The binder covers a mostly nonpolar surface of the phenylacetic acid degradation protein from Actinomycetes, made up of several strands, a short helix near the N-terminus and the C-terminal end of the chain.

The target sequence is: MAISDASGSDAARERTYRWQDPATTAAAVPGRSGREFLEAIGDGTLPRPPILDTLGIDVVEVGDGRVVFALTPAEWHYNPIGSVHGGVMATLADTALGCAVHSRLPAGTGYTSLEVKINFTRAVTLASGRLVCEGKVLTLGRRTATSEARILDQQDRLVAHASTTCLVFPV

The starting design, a two-helix minibinder of 67 residues, is: SKAEKYMKDSSEFIDKVLKAYAEYKKIEDEIIKKYGDNAEEPLKKLLEAFFKFVDKELEKFKEKLRQ

Modelled complex:
Amino acid sequence: MAISDASGSDAARERTYRWQDPATTAAAVPGRSGREFLEAIGDGTLPRPPILDTLGIDVVEVGDGRVVFALTPAEWHYNPIGSVHGGVMATLADTALGCAVHSRLPAGTGYTSLEVKINFTRAVTLASGRLVCEGKVLTLGRRTATSEARILDQQDRLVAHASTTCLVFPV
Amino acid sequence: SKAEKYMKDSSEFIDKVLKAYAEYKKIEDEIIKKYGDNAEEPLKKLLEAFFKFVDKELEKFKEKLRQ
Repeated sequence: MAISDASGSDAARERTYRWQDPATTAAAVPGRSGREFLEAIGDGTLPRPPILDTLGIDVVEVGDGRVVFALTPAEWHYNPIGSVHGGVMATLADTALGCAVHSRLPAGTGYTSLEVKINFTRAVTLASGRLVCEGKVLTLGRRTATSEARILDQQDRLVAHASTTCLVFPV
Repeated sequence: SKAEKYMKDSSEFIDKVLKAYAEYKKIEDEIIKKYGDNAEEPLKKLLEAFFKFVDKELEKFKEKLRQ
């Protein structure tokens, strides 16, 4: 299909996206270190977790205890009062928080978030431009890990920051 | 399939952990309010109980993975 629309019209908006079976990527977790797993998602070797396609989240960088994701605000991210929904911001942050921890874990070690806290520090709209979310591990122990994330808009202004505590466990 | 079983088994394990963590946080708050400056030892025992529960559920999860 080709799409054309009338810019600024009253016509309904439409968005189409695709995702792959999440089971394929989930099955690849036990056999890889967290960093290898995330790199494989970033370079296309493994299918993206569907949430990335649902919200338009891009993998920008995978490191050792540090990850970067991006999201460009669109109308379909909006809450009912004219800004990007806090849940979208929280999903972007949670992705970076968890993946930062995961990037430090060897094969056979899993994690799960126990709590996530986000503070919204600036309203986000289409005018914010491309958002960049950096997640960084703060502590990594035998049973738990903590990480933080910061979301910057295209003018490098802080729009949110978040933290998480994760359980870490051998599988 | 194997992948679907893995996702089901892992979600069951995670659910038990999250419920236990919610209870842990509630009791943690109660201990802090009750004991104030003397909360260190009861908080340590609470944390030990939480991880003991997690370890039991983790062993069940690992056993299901061997099936």

The binder's first helix runs from the target's helical residues A23, A26 and P30 across strand residues F169, T112, L167, L114 and E115. Its second helix returns from the target's R143, which forms a salt bridge with binder D55, to the target's P170 and V171. All structures and all gains or losses in binding described here are computed, and none has been checked by experiment. Each variant is made from the current lead, the best design so far, and every substitution is in the binder.

The first variant combines Y6F, F13W and L65F. In the starting design, Y6 rests on target P30, F13 lies against target F169, and L65 grazes target V171. When it comes to these substitutions, predicted binding gets worse. W13 reaches target L167 as well as F169, but binder V17 loses L167, and neither F6 nor F65 keeps a stable contact. The larger indole may displace its neighbour, although its effect is not isolated.

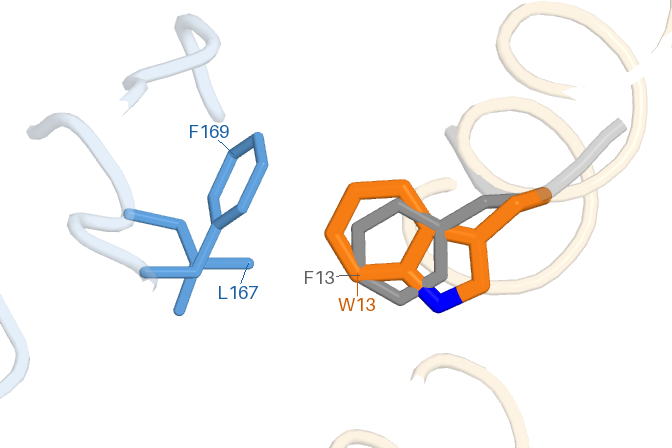
F13W beside target L167 and F169, with the old side chain in gray, the new one in orange and target residues in blue. Dashes in these pictures mark polar contacts in a single prediction; the description keeps to bonds found in a majority of the models.

A3L enlarges a small side chain that sits against A23 on the target's helix. Predicted affinity after A3L stands about level with that of the current lead, which is retained. The leucine touches target A23 and A27, while binder Y6 and M7 lose their contacts with that helix, so the gain and the losses plausibly cancel.

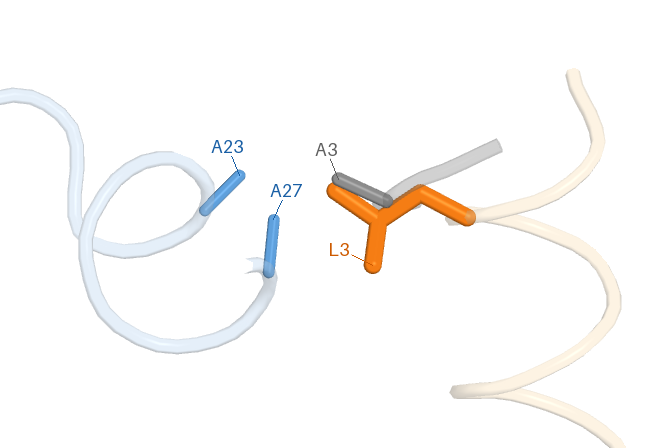
A3L with target A23 and A27.

A3E, F13L and K62I alter residues that contact target A23, F169 and V171, respectively. Against the current lead, this variant loses heavily on predicted affinity. It cannot be placed reliably on the target, so there are no contacts to show which substitution is responsible.

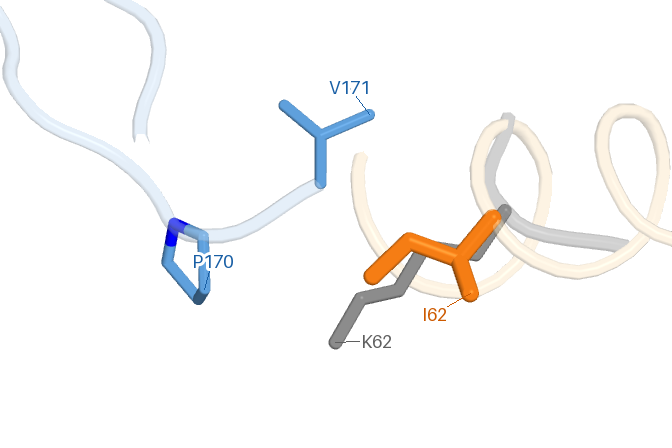
K62I near target P170 and V171, with the variant overlaid on the earlier design's pose.

The next variant carries A3D, K25R and L65H. A3 lies on target A23, whereas K25 and L65 only brush target E115 and V171. Modelled binding to the target weakens. R25 forms a salt bridge with E115, but D3 and H65 make no lasting contact, and binder Y6 and M7 lose target P30 and A26. A carboxylate beside the nonpolar helix may cost more than the salt bridge returns.

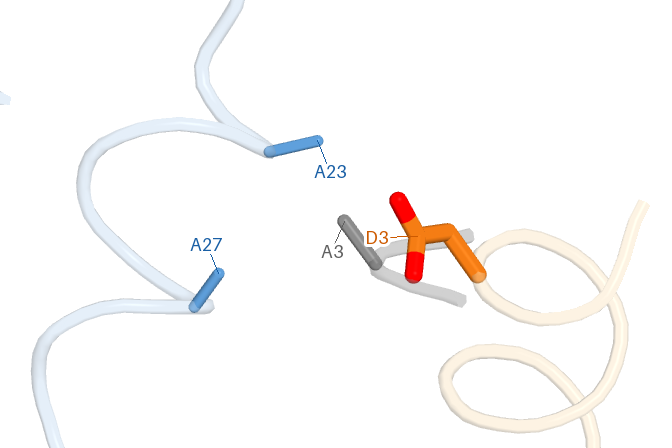
A3D with target A23 and A27.

Y6F, S10M and K62R are then made together. Y6 touches target P30 and K62 touches target V171, while S10 has no consistent partner. Predicted affinity after these substitutions stands above that of the starting design, and the variant becomes the current lead. M10 lies against target F169, F6 spans target P30 and V171, and R62 meets target P170. Binder F61 and L65 also close onto V171. Fuller burial of the target's nonpolar C-terminus is a likely explanation, though the credit belongs to the set, and Y6F has already appeared in a losing combination.

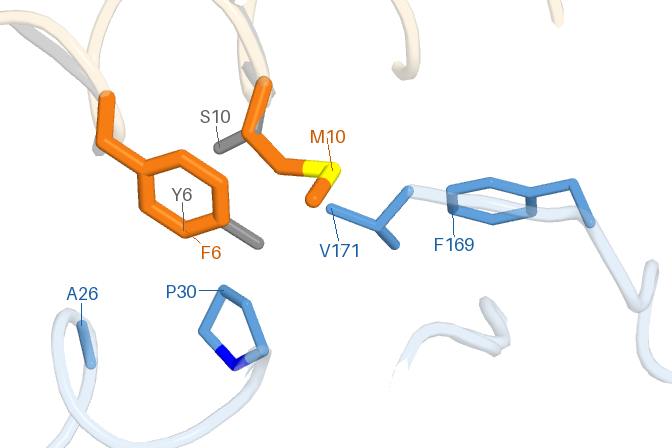
Y6F and S10M among target A26, P30, F169 and V171.

Y21L replaces a first-helix tyrosine that lies across target L114 and E115 and hydrogen bonds to the latter. Against the current lead, the Y21L variant loses by a wide margin on predicted affinity. Leucine retains only L114, and binder L18 loses its own hold on that residue. A new salt bridge from binder K25 to E115 does not compensate, suggesting that the tyrosine's broad ring and hydroxyl suit this mixed nonpolar and acidic site.

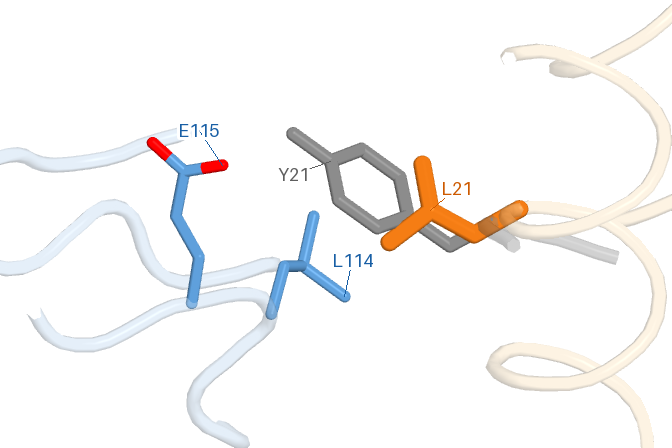
Y21L with target L114 and E115.

L58N puts an amide in place of a second-helix leucine that rests on target F169 and P170. With L58N, predicted binding gets better, and the substitution is carried forward. The asparagine stays against P170 and hydrogen bonds to its backbone. Elsewhere, binder K25 pairs with target E115 and binder F51 gains target T144, while binder L18 eases away from target L114. Proline's backbone offers only an acceptor, its carbonyl, so a short donor probably serves better here than a purely nonpolar side chain.

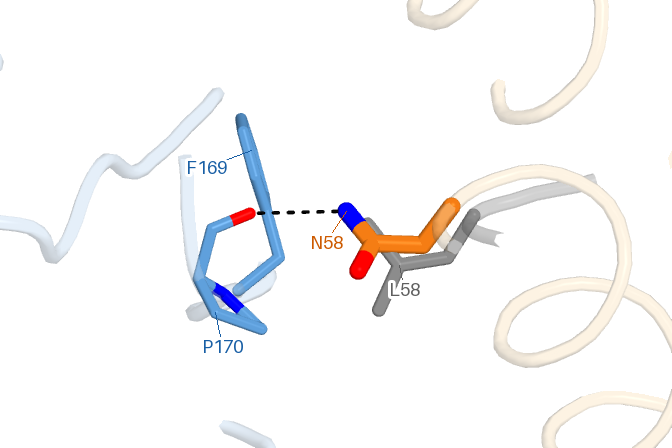
L58N with target F169 and P170.

V54A trims a second-helix valine in contact with target L167. Computed affinity after V54A is roughly level with that of the current lead, which keeps its valine. Alanine scarcely reaches L167, and binder F6 loses target A26, while binder L18 regains target L114. The valine's contact appears dispensable, perhaps because binder V17 and F51 also cover L167.

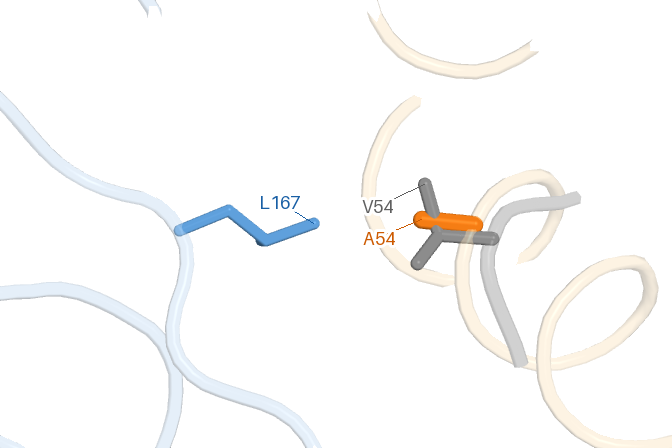
V54A with target L167.

F13P, L18M and L65I come next. F13 contacts target F169, L18 now only skims target S113 and L114, and L65 contacts target V171. Against the current lead, this variant falls far behind on predicted affinity, and no dependable bound arrangement emerges. Proline is the natural suspect because it interrupts a helix's backbone hydrogen bonds, but it is not tested alone.

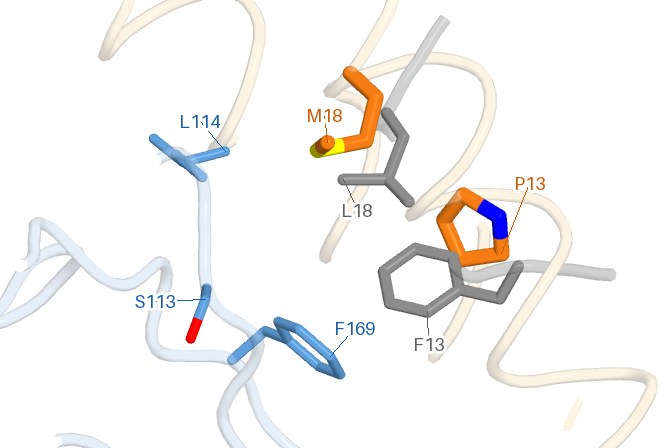
L18M and F13P with target S113, L114 and F169.

R62K restores the original lysine where arginine lies against target P170. When it comes to this reversal, predicted binding gets worse, so arginine stays. Lysine also touches P170 and carries the same charge, leaving the difference unexplained by the contacts. The flat guanidinium group may simply cover the end of the target chain better.

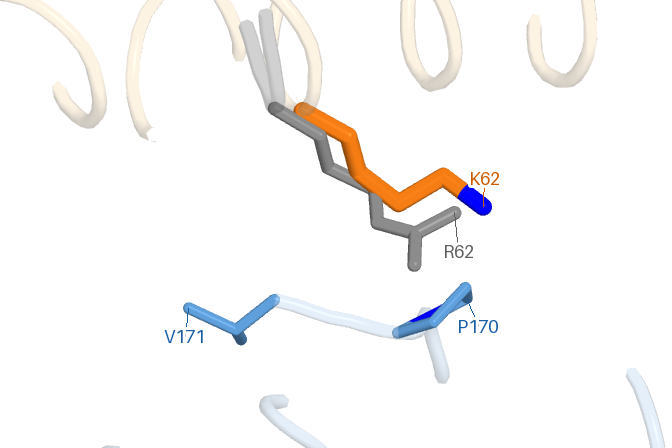
R62K with target P170 and V171.

F6L, F13G and L18W all fall in the first helix. In the current lead, F6 covers target A26, A27 and P30, F13 meets target F169, and L18 lightly touches target S113 and L114. Predicted affinity after these substitutions stands far below that of the current lead, and the binder's position becomes uncertain. Removal of two aromatic rings, a helix-weakening glycine and the bulk of tryptophan could each contribute.

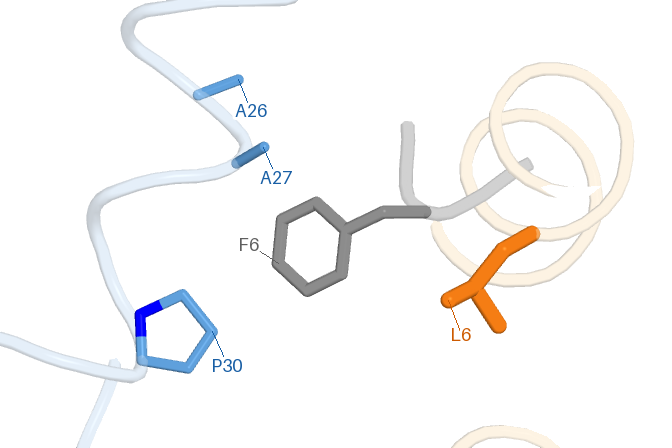
F6L near target A26, A27 and P30, with the variant overlaid on the earlier design's pose.

V17T, L18Y and F61Y each introduce a hydroxyl. V17 sits on target L167, L18 at the fringe of target S113 and L114, and F61 on target V171. Against the current lead, the variant loses badly on predicted affinity. Y18 hydrogen bonds to target T112, Y61 keeps V171 and binder I14 gains target F169. However, T17 hardly touches L167, and binder N58 and L65 lose their packing against target P170 and V171. Added polarity in a nonpolar interface may be the cause.

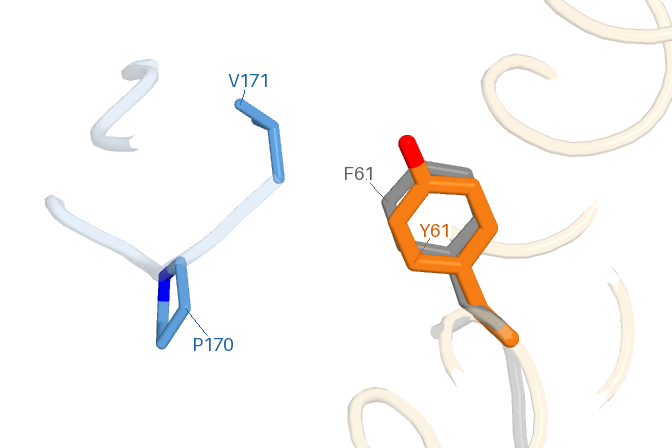
F61Y with target P170 and V171.

Another variant joins E4R, F13M and L18F. E4 has no regular target contact, F13 lies on target F169, and L18 grazes target S113 and L114. Predicted binding stays about where it was, and the variant is not adopted. R4 forms a salt bridge with target D21 and touches target A23, M13 keeps F169, and F18 settles on L114, while binder L65 loses target V171. The new contacts may be worth little or may be offset by losses.

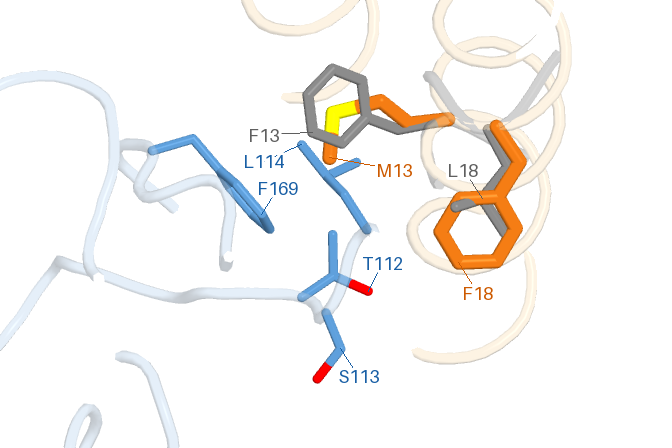
L18F and F13M with target T112, S113, L114 and F169.

I14S changes a first-helix residue that presses against target T112. Predicted affinity after I14S stands below that of the current lead. Serine makes only marginal contact with T112 and nothing else shifts, which suggests that the isoleucine's nonpolar bulk matters even opposite a threonine.

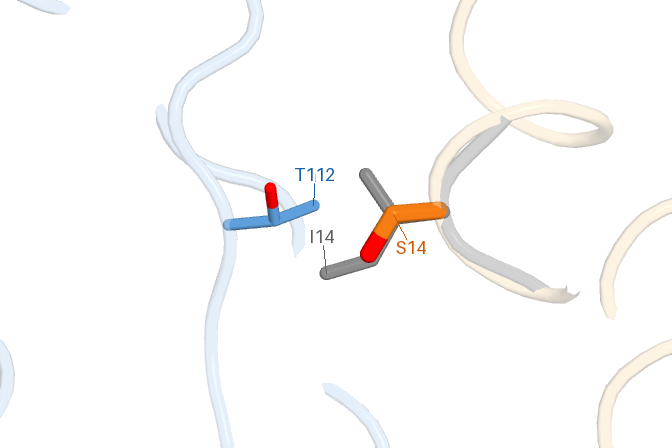
I14S with target T112.

E4R and V54A are next combined with K33A. Neither E4 nor K33 engages the target steadily, and V54 contacts target L167. Against the current lead, this variant wins on predicted affinity, and all three substitutions are carried forward. R4 forms a salt bridge with target D21, A33 stays off the interface, and A54 just brushes L167. Since V54A alone was about neutral, exchanging a negative charge for a positive one near D21 is a plausible source of the gain. Yet E4R only tied alongside F13M and L18F, and a contribution from K33A cannot be excluded.

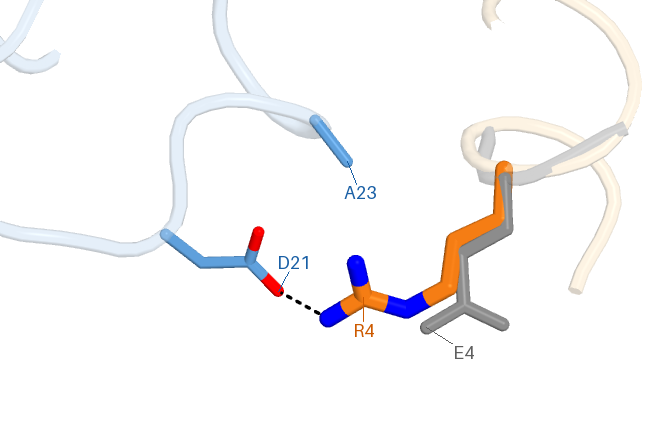
E4R with target D21 and A23.

R4K, A54F and N58Y alter, in turn, the salt bridge to target D21, the slight contact with target L167 and the hydrogen bond to target P170. With these substitutions, predicted binding gets much worse. K4 loses D21 and binder F6 leaves the target's helix, even though F54 covers target L167 and F169 and Y58 preserves the backbone hydrogen bond. The two large rings may wedge the binder into a position that loosens its first helix.

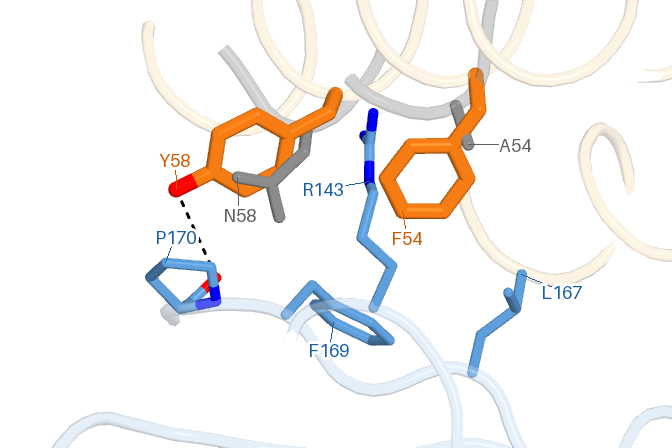
N58Y and A54F with target R143, L167, F169 and P170.

F6Q, N58D and R62K change the ring on the target's helix, the amide bonded to target P170, and the arginine now touching target P170 and V171. Modelled affinity after these substitutions lies far below that of the current lead, with no trustworthy placement of the binder. R62K was unfavorable alone. The polarity of glutamine and the inability of charged aspartate to donate a hydrogen bond probably add to that cost.

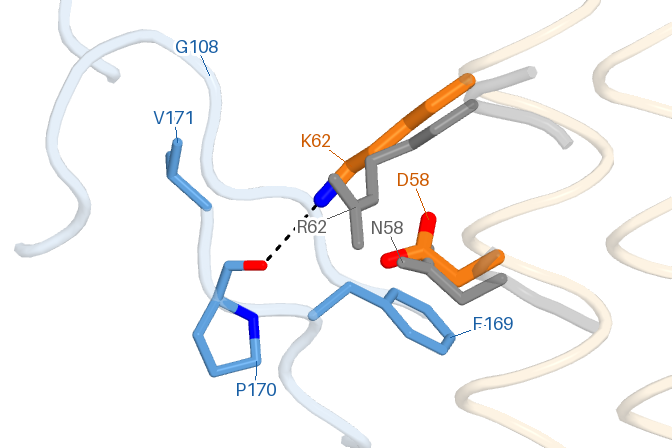
R62K and N58D with target G108, F169, P170 and V171.

N58I exchanges the asparagine bonded to the backbone of target P170 for a branched nonpolar residue. Against the current lead, the N58I variant loses on predicted affinity. Isoleucine contacts target F169 and P170, as the original leucine did, but forms no hydrogen bond. Binder F61 gains F169, while binder K25 and F51 lose target E115 and L167. Together with L58N, this points to the value of a compact donor here.

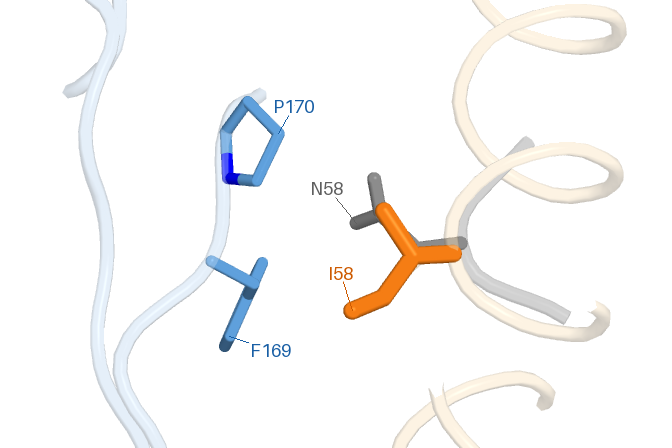
N58I with target F169 and P170.

The best design overall carries E4R, Y6F, S10M, K33A, V54A, L58N and K62R. It is predicted to bind far better than the starting design, and its interface is modelled with confidence.

Its sequence is: SKARKFMKDMSEFIDKVLKAYAEYKKIEDEIIAKYGDNAEEPLKKLLEAFFKFADKENEKFREKLRQ

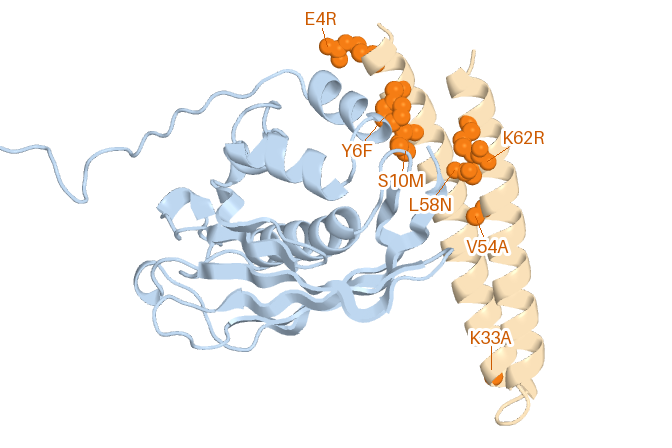
The whole final complex, with the target in pale blue, the binder in pale orange and side chains that differ from the start as orange spheres.

The predictions favor a binder that covers this surface with closely fitting nonpolar side chains and adds a few well-placed polar ones. Binder A3, F6 and M7 cover the target's helix, M10 and F13 meet target F169, I14 meets target T112, V17 and F51 cover target L167, and F61 meets target V171. Among the polar positions, single substitutions support tyrosine at 21 for target L114 and E115, asparagine at 58 for the backbone of target P170, and arginine over lysine at 62. Salt bridges from binder R4, K25 and D55 to target D21, E115 and R143 complete the interface, although their separate contributions are untested.

The predictions disfavor shrinking I14 to serine, replacing Y21 with leucine and removing the donor at 58. Less certainly, because the evidence comes from combined substitutions, they also disfavor acidic residues at 3, proline or glycine at 13, a polar residue at 6 or 17, and large rings at 54 and 58 together. An added contact appears most useful when the rest of the interface can stay in place.